The target is a putative antibiotic synthesis protein from Sodalis praecaptivus.

Target sequence: MTADYIRKLIYKIACDTTGEAVEMINASGRLTIPARDAIEFMVRLEALLDCSLGWTRYQPLTISVDELTDIVHRAYHARASAGKAFFSYHP

Starting nanobody, numbered sequentially along the chain: QVQLQESGGGSVQPGGSLTLSCAASGYTLNVLMRGWFRQAPGKENEGVAAIEIFGGETTYADSVKGRFTISRDNAKDTVYLRMNSLKPEDTAIYYCASLVYNRRTGEDYMYWGQGTQVTVSS

Predicted complex (target, then binder):
Amino acid sequence: MTADYIRKLIYKIACDTTGEAVEMINASGRLTIPARDAIEFMVRLEALLDCSLGWTRYQPLTISVDELTDIVHRAYHARASAGKAFFSYHP
Amino acid sequence: QVQLQESGGGSVQPGGSLTLSCAASGYTLNVLMRGWFRQAPGKENEGVAAIEIFGGETTYADSVKGRFTISRDNAKDTVYLRMNSLKPEDTAIYYCASLVYNRRTGEDYMYWGQGTQVTVSS
């Protein structure tokens, strides 16, 4: 799962759920997804990645494509070692 | 940034049960792991249970395996720790924690709740 693949999925789903042209999202580099569409966007993204991102609130999603891509990419690749690393943290 | 609030602590007799809750608010998209730590008087902080958000994998300390269960409710941004067969040794302040990816630094940071007291005594 590469960052480029995740980025392409984000663009495709954003266009499909909002009706916004991909060229407009490309020009701004940002997602501005109203609350009514944000849950559907996240559900579709999670389904294609076979994961959970924990987004279930009725609220708008305003984030750069690169930031969301990096968050998803980090979460996807952290899976194997996360449990041991978690218990190593101390206050 | 994520903010955490624990609830559900209290006093029970040995063999009893409690369920702790940890509600998250604020920005939560960059949370990698959520879980529970505890600190008993005079002892070091220890990890109890953790859940990996992306894939749902769980991890437990050996001392609680088979007795404690971590679960989540994504609709409420809440994780739970169901504690069964409680022993006096489980007496501690329980802290919920979230491991958060900081894209700017490329590092992971742990955010902590305030803690909730669990007391197991006769």
């Amino acid at each position: 799962m590469t960052a480029d693949y995740i980025r392409k999925l984000i663009y495709k789903i954003a266009c499909d759920t909002t009706g916004e042209a991909v060229e407009m999202i490309n020009a701004s580099g940002r997602l501005t997804i109203p609350a009514r569409d944000a849950i559907e966007f996240m559900v579709r993204l999670e389904a294609l990645l076979d994961c959970s991102l924990g987004w279930t609130r009725y609220q708008p999603l305003t984030i750069s494509v690169d930031e969301l891509t990096d968050i998803v990419h980090r979460a996807y690749h952290a899976r194997a070692s996360a449990g041991k690393a978690f218990f190593s943290y101390h206050p | 940034q994520v903010q955490l609030q624990e609830s559900g602590g209290g006093s029970v007799q040995p063999g009893g049960s409690l369920t702790l809750s940890c509600a998250a608010s604020g920005y939560t998209l960059n949370v990698l792991m959520r879980g529970w730590f505890r600190q008993a008087p005079g002892k070091e902080n220890e990890g109890v249970a953790a859940i990996e958000i992306f894939g749902g994998e769980t991890t437990y300390a050996d001392s609680v395996k088979g007795r404690f269960t971590i679960s989540r409710d994504n609709a409420k941004d809440t994780v739970y720790l169901r504690m069964n067969s409680l022993k006096p040794e489980d007496t501690a302040i329980y802290y919920c924690a979230s491991l958060v990816y900081n894209r700017r630094t490329g590092e992971d940071y742990m955010y902590w709740g305030q803690g909730t007291q669990v007391t197991v005594s006769s």

All structures and binding effects described here are model predictions, and experiments might show otherwise.

Round 1 tests D108→T in the binder's CDR3, and the modelled interface deteriorates. D108 forms a salt bridge with R74 on a target helix, whereas the threonine variant cannot be placed reliably on the target. Threonine can form hydrogen bonds but has no charge to pair with arginine, which probably accounts for the setback. The starting design remains the best design so far.

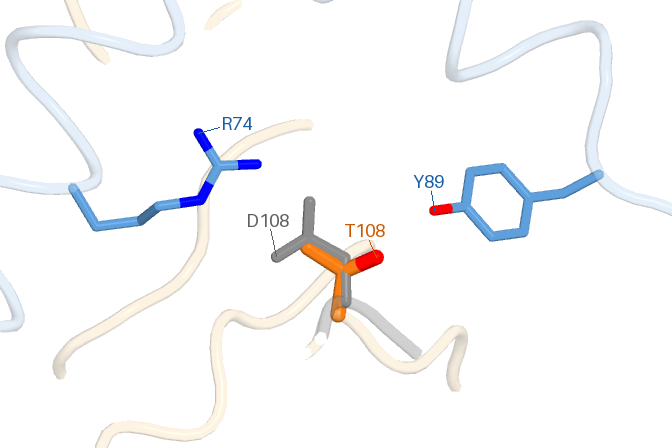
D108→T laid onto the earlier design's pose near target R74 and Y89, with the old side chain in gray, the new one in orange and target residues in blue. Each close-up shows one of several predicted models, with close polar atoms joined by dashes; the text goes by what most predictions agree on, which may be fewer bonds.

In round 2, the CDR1 edit L32→G comes out behind in the prediction. The binder's leucine rests against target R74 and A75, and with glycine the binding mode becomes uncertain. Removing the side chain presumably uncovers this patch of helix and may also loosen the loop. L32 is retained.

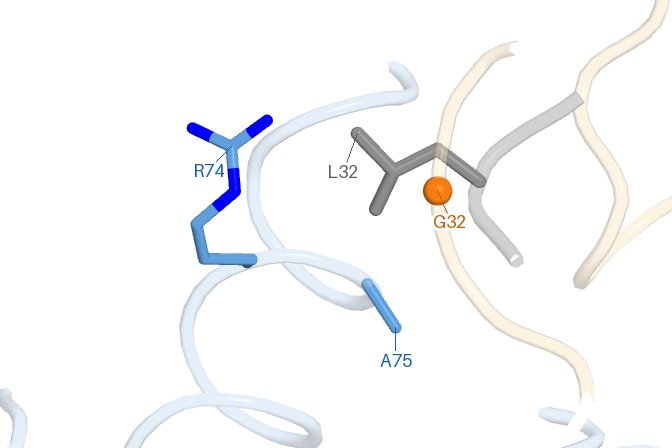
L32→G with target R74 and A75.

Round 3 makes N30→D, also in CDR1, which is predicted to diminish binding. N30 lies against target I71, and the aspartate variant has no dependable pose. The two side chains are nearly the same size, so the likely cost is a negative charge beside a hydrophobic residue that cannot compensate for the loss of surrounding water. The edit is dropped.

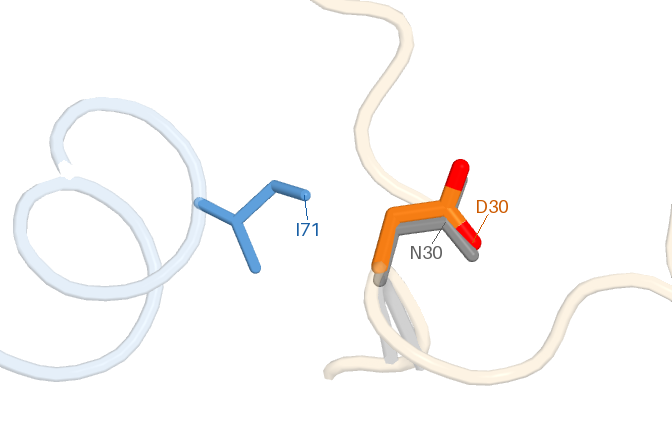
N30→D beside target I71.

With A50→F in CDR2, round 4 falls far behind in the prediction. The binder's small alanine sits against target F86 and F87, but the phenylalanine variant yields no convincing complex. Although an aromatic ring might seem a natural partner for these residues, the space is probably too tight to admit one. A50 stays.

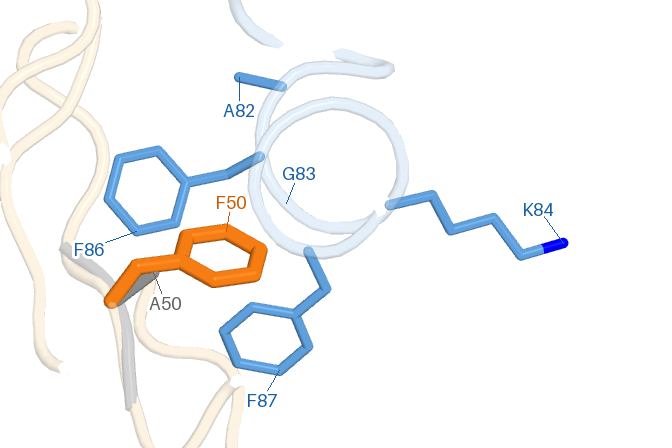
A50→F laid onto the earlier design's pose, with target A82, G83, K84, F86 and F87.

Round 5 introduces G55→E in CDR2, and the modelled interface improves. The glycine only grazes target R79, while the glutamate lies along that arginine and forms a salt bridge with it. Elsewhere, binder I53 gains contact with target L53 and binder F54 with target M1, while binder L29 loses target M42. The new charge pair is the most plausible source of the gain, though the rearranged packing may contribute. This variant becomes the best design so far.

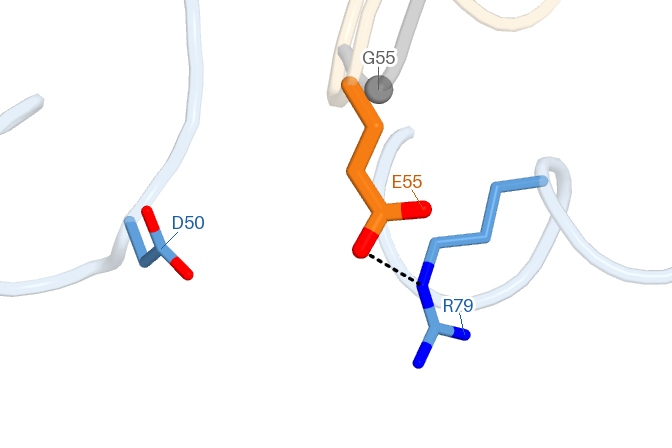
G55→E with target D50 and R79.

Round 6 applies L32→T to that design, and the modelled interface deteriorates sharply. Leucine's contacts with target R74 and A75 give way to a complex with no well-defined arrangement. Threonine is shorter, more polar and branched close to the backbone. Like glycine, it probably cannot supply the nonpolar surface that leucine presents to the helix, and it is not adopted.

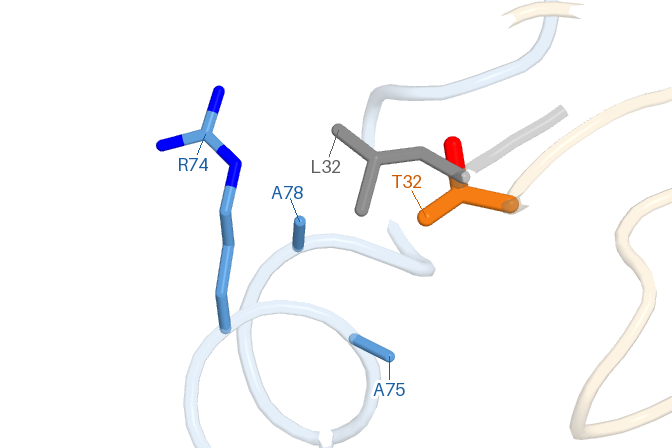
L32→T with target R74, A75 and A78.

In round 7, R34→M in CDR1 is predicted to diminish binding greatly. Both arginine and methionine make only marginal contact with target F86. Other contacts shift: binder L29 regains target M42 and binder M33 reaches target G83, while binder I53 loses target L53, binder F54 loses target M1, and binder N74 loses its hydrogen bond to target S52. The contacts at position 34 do not explain so large a drop, which may reflect an indirect role for R34 in positioning the binder's loops. The arginine is kept.

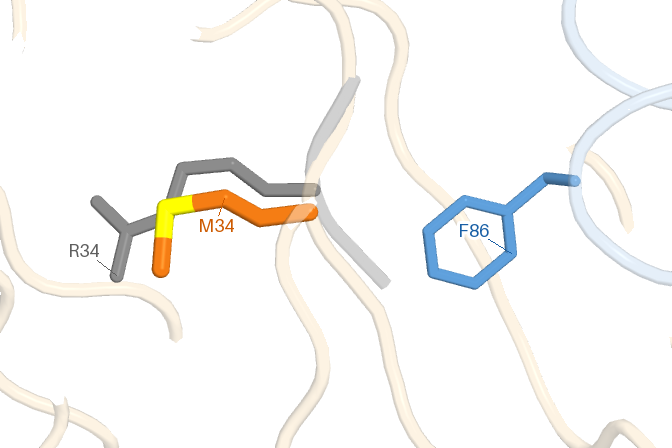
R34→M near target F86.

Round 8 tries F54→E in CDR2, which comes out far behind in the prediction. The binder's F54 nestles among target M1, C51, L53, A75 and Y76, and its backbone forms a hydrogen bond with the backbone of target S52. With glutamate, the binder's placement is no longer reliable. Exchanging a large nonpolar ring for a carboxylate in these mostly hydrophobic surroundings probably sacrifices packing and buries a charge. The best design so far is unchanged.

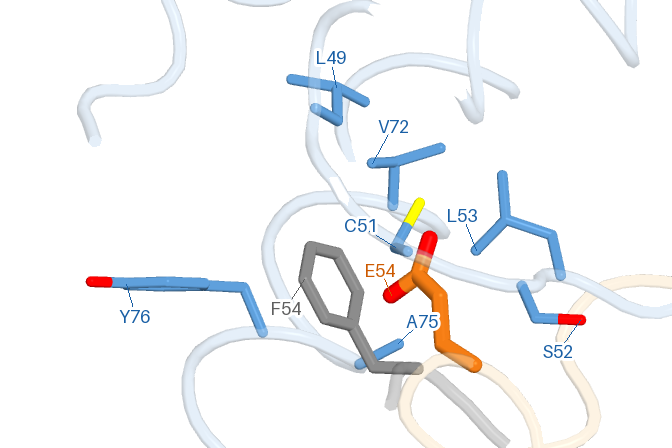
F54→E laid onto the earlier design's pose, with target L49, C51, S52, L53, V72, A75 and Y76.

The edit in round 9, M33→A in CDR1, is predicted to boost binding. Alanine keeps the contacts that methionine makes with target A82 and F86. In addition, binder A97 now meets target F86, while binder T59 loses target G83 and binder W112 loses target H90. One interpretation is that methionine is bulkier than this site needs, and trimming it lets the target helix settle more comfortably against the binder. A33 joins E55 in the best design so far.

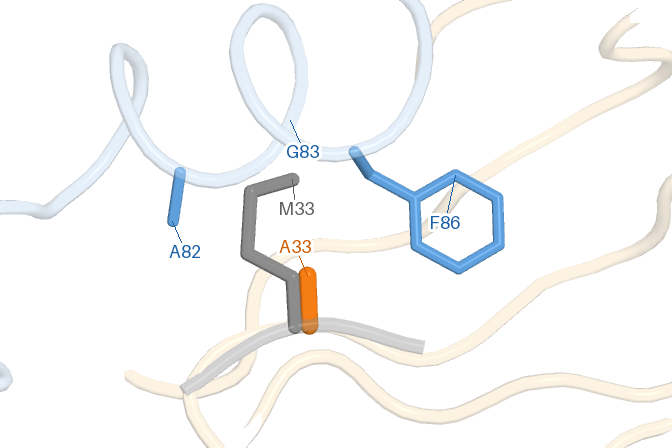
M33→A with target A82, G83 and F86.

Round 10 examines D108→Q, and the modelled interface deteriorates markedly. The aspartate's salt bridge with target R74 is no longer available, and the variant has no trustworthy pose. Glutamine offers more reach than threonine but is equally uncharged, which suggests that polarity alone cannot replace the ion pair. D108 remains.

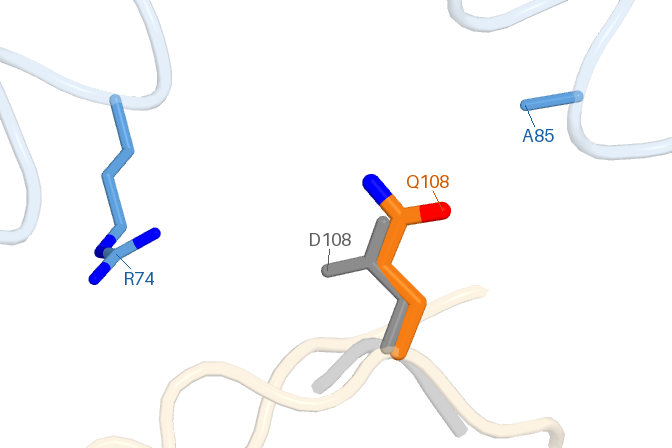
D108→Q with target R74 and A85.

L32→Q, in round 11, comes out well behind in the prediction. Where leucine covers target R74 and A75, glutamine leaves the docking uncertain. Glutamine is long enough to reach the helix, but it ends in a polar amide. Together with the glycine and threonine results, this points to a need for both bulk and hydrophobic character at binder position 32. The edit is discarded.

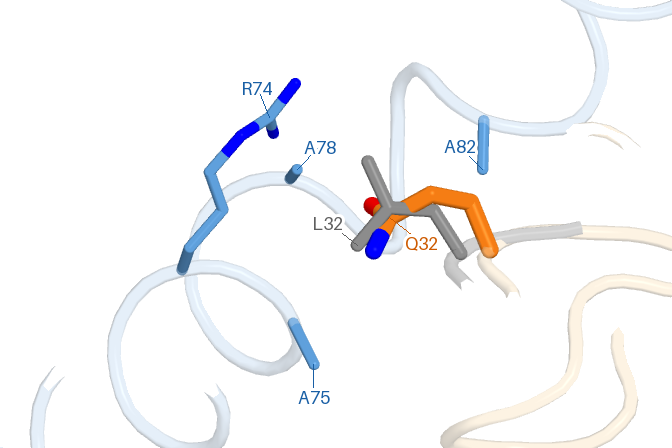
L32→Q with target R74, A75, A78 and A82.

Round 12 makes F54→L, which is predicted to diminish binding. Leucine touches the same target residues as phenylalanine does in the best design so far, namely C51, L53, A75, Y76 and R79, and the backbone hydrogen bond to target S52 persists. The contacts alone therefore do not explain the loss. A smaller aliphatic group may preserve the binding mode yet fill the site less completely than a flat ring. F54 is retained.

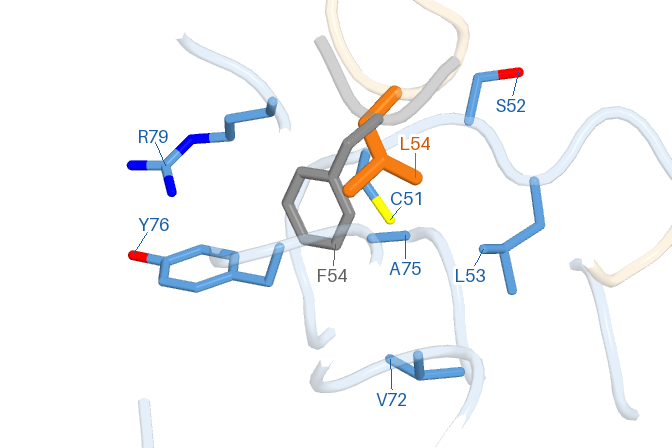
F54→L with target C51, S52, L53, V72, A75, Y76 and R79.

In round 13, G35→L at the end of CDR1 makes the modelled interface deteriorate severely. The glycine is just within reach of target F86, and the leucine variant finds no clear position on the target. The absence of a side chain here may leave room for the target's ring, so that leucine obstructs it or crowds neighbouring binder residues. G35 stays.

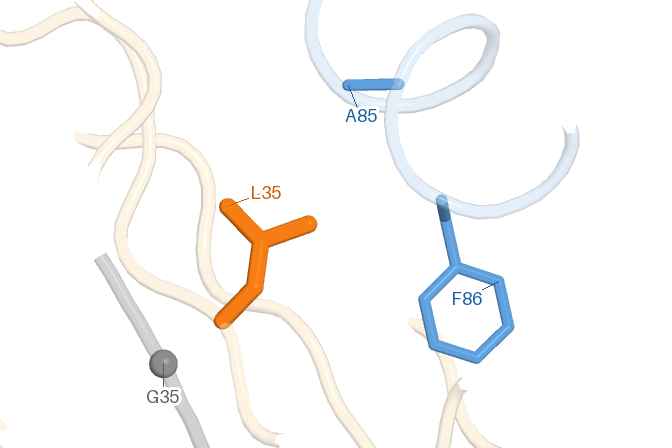
G35→L with target A85 and F86.

Round 14 changes A33→D, and the variant lands far behind in the prediction. Alanine contacts target A82 and F86, whereas aspartate gives no dependable complex. Methionine and alanine, both nonpolar, are each accommodated here, so the difficulty is probably a charge pressed against a hydrophobic surface. The design keeps A33.

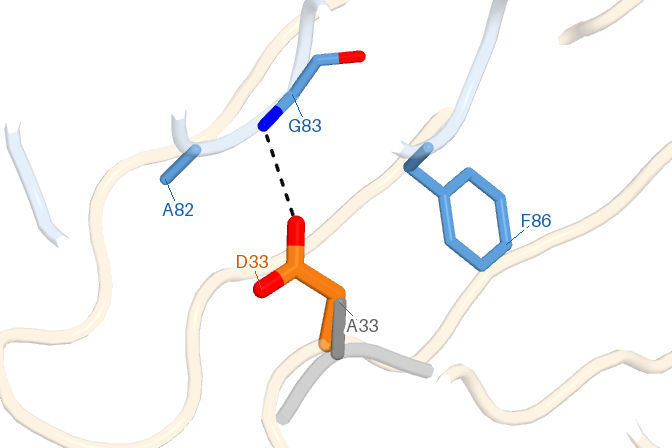
A33→D with target A82, G83 and F86.

For F54→D in round 15, the predicted effect is greatly diminished binding. Phenylalanine fits between target loop residues C51 and L53 and helix residues A75, Y76 and R79, with its backbone bonded to target S52. The aspartate variant cannot be docked with confidence. As with glutamate, the nearby R79 apparently does not offset the cost of an acid in a hydrophobic site. The edit is not carried forward.

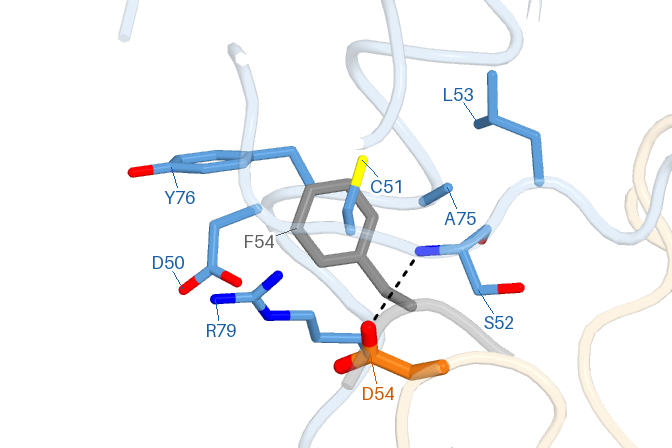
F54→D with target D50, C51, S52, L53, A75, Y76 and R79.

Round 16 tests D108→W, and the modelled interface deteriorates substantially. In place of a complex with a salt bridge to target R74, the prediction gives no settled arrangement. Tryptophan can stack against arginine in principle, but there is no sign of that helping here. Threonine, glutamine and tryptophan differ widely in size and all lack a negative charge, making its loss the simplest shared explanation. D108 is kept.

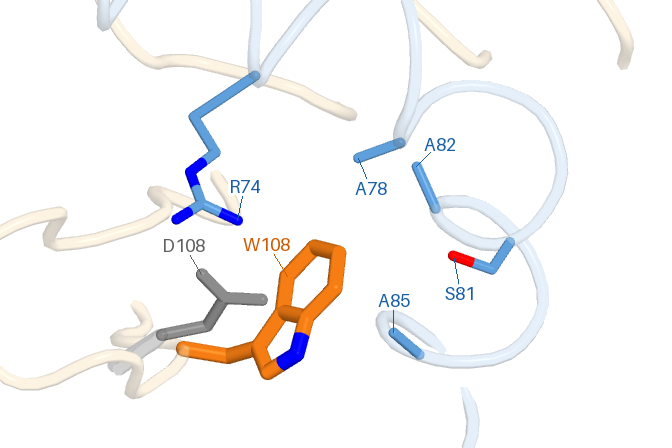
D108→W with target R74, A78, S81, A82 and A85.

In round 17, the CDR3 edit Y101→I comes out far behind in the prediction. The binder's tyrosine lies against target R74, and with isoleucine the pose is uncertain. An aromatic face suits the flat, positively charged end of arginine, and a shorter, branched aliphatic side chain probably cannot reproduce that fit. The best design so far retains Y101.

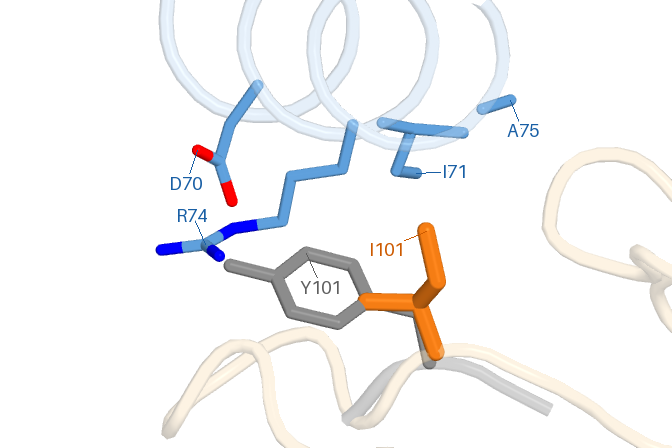
Y101→I with target D70, I71, R74 and A75.

Round 18 introduces A97→L in CDR3, and the modelled interface improves. Alanine touches only target F86, while leucine keeps that contact and extends to target Y89. Binder M110 also gains target A85, binder W112 forms a hydrogen bond with target Y89, and binder A50 exchanges target F87 for G83. Leucine appears to fill available space beside the target's aromatic rings, room that positions 35 and 50 seem to lack. The edit is carried forward.

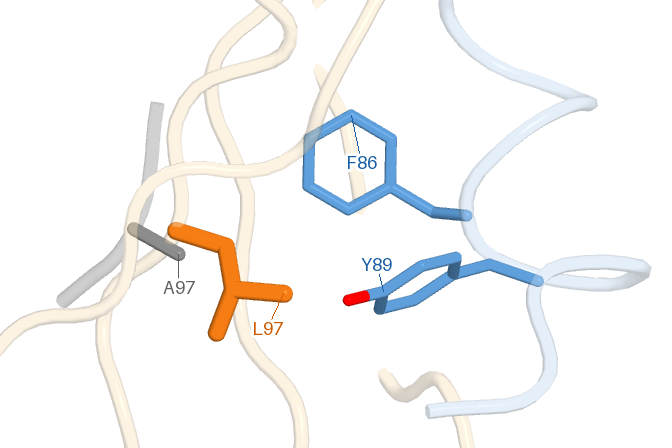
A97→L with target F86 and Y89.

The best design overall combines G55→E, M33→A and A97→L. It comes out far ahead of the starting design in the prediction, and its interface is modelled with confidence.

Final sequence: QVQLQESGGGSVQPGGSLTLSCAASGYTLNVLARGWFRQAPGKENEGVAAIEIFEGETTYADSVKGRFTISRDNAKDTVYLRMNSLKPEDTAIYYCLSLVYNRRTGEDYMYWGQGTQVTVSS

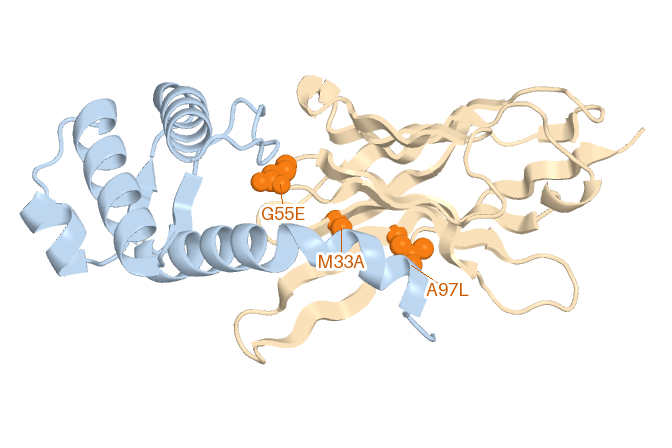
The whole final complex, with the target in pale blue, the binder in pale orange and the side chains that differ from the start as orange spheres.

On this target, the predictions favor a binder that follows the helical surface from I71 to F87 and pairs acids with its arginines. Target R74 is best served by a negative charge at binder position 108, an aromatic ring at 101 and a hydrophobic side chain such as leucine at 32, which also covers target A75. Target R79 suits a glutamate at binder position 55. Next to it, the site formed by target C51, A75 and Y76 favors phenylalanine at binder position 54, with leucine a poorer substitute. Salt bridges from binder R103 to target D70 and from binder D77 to target R57 also appear in the final model, although no edit tests them.

Around target A82, F86 and Y89, the predictions favor nonpolar side chains matched to the available space: alanine at binder positions 33 and 50, glycine at 35 and leucine at 97. They disfavor acids facing hydrophobic surfaces at binder positions 30, 33 and 54, bulky groups at 35 and 50, small or polar residues at 32, and loss of the charge at 108 or the ring at 101. They also favor keeping binder R34 over methionine, even though it makes little direct contact with the target.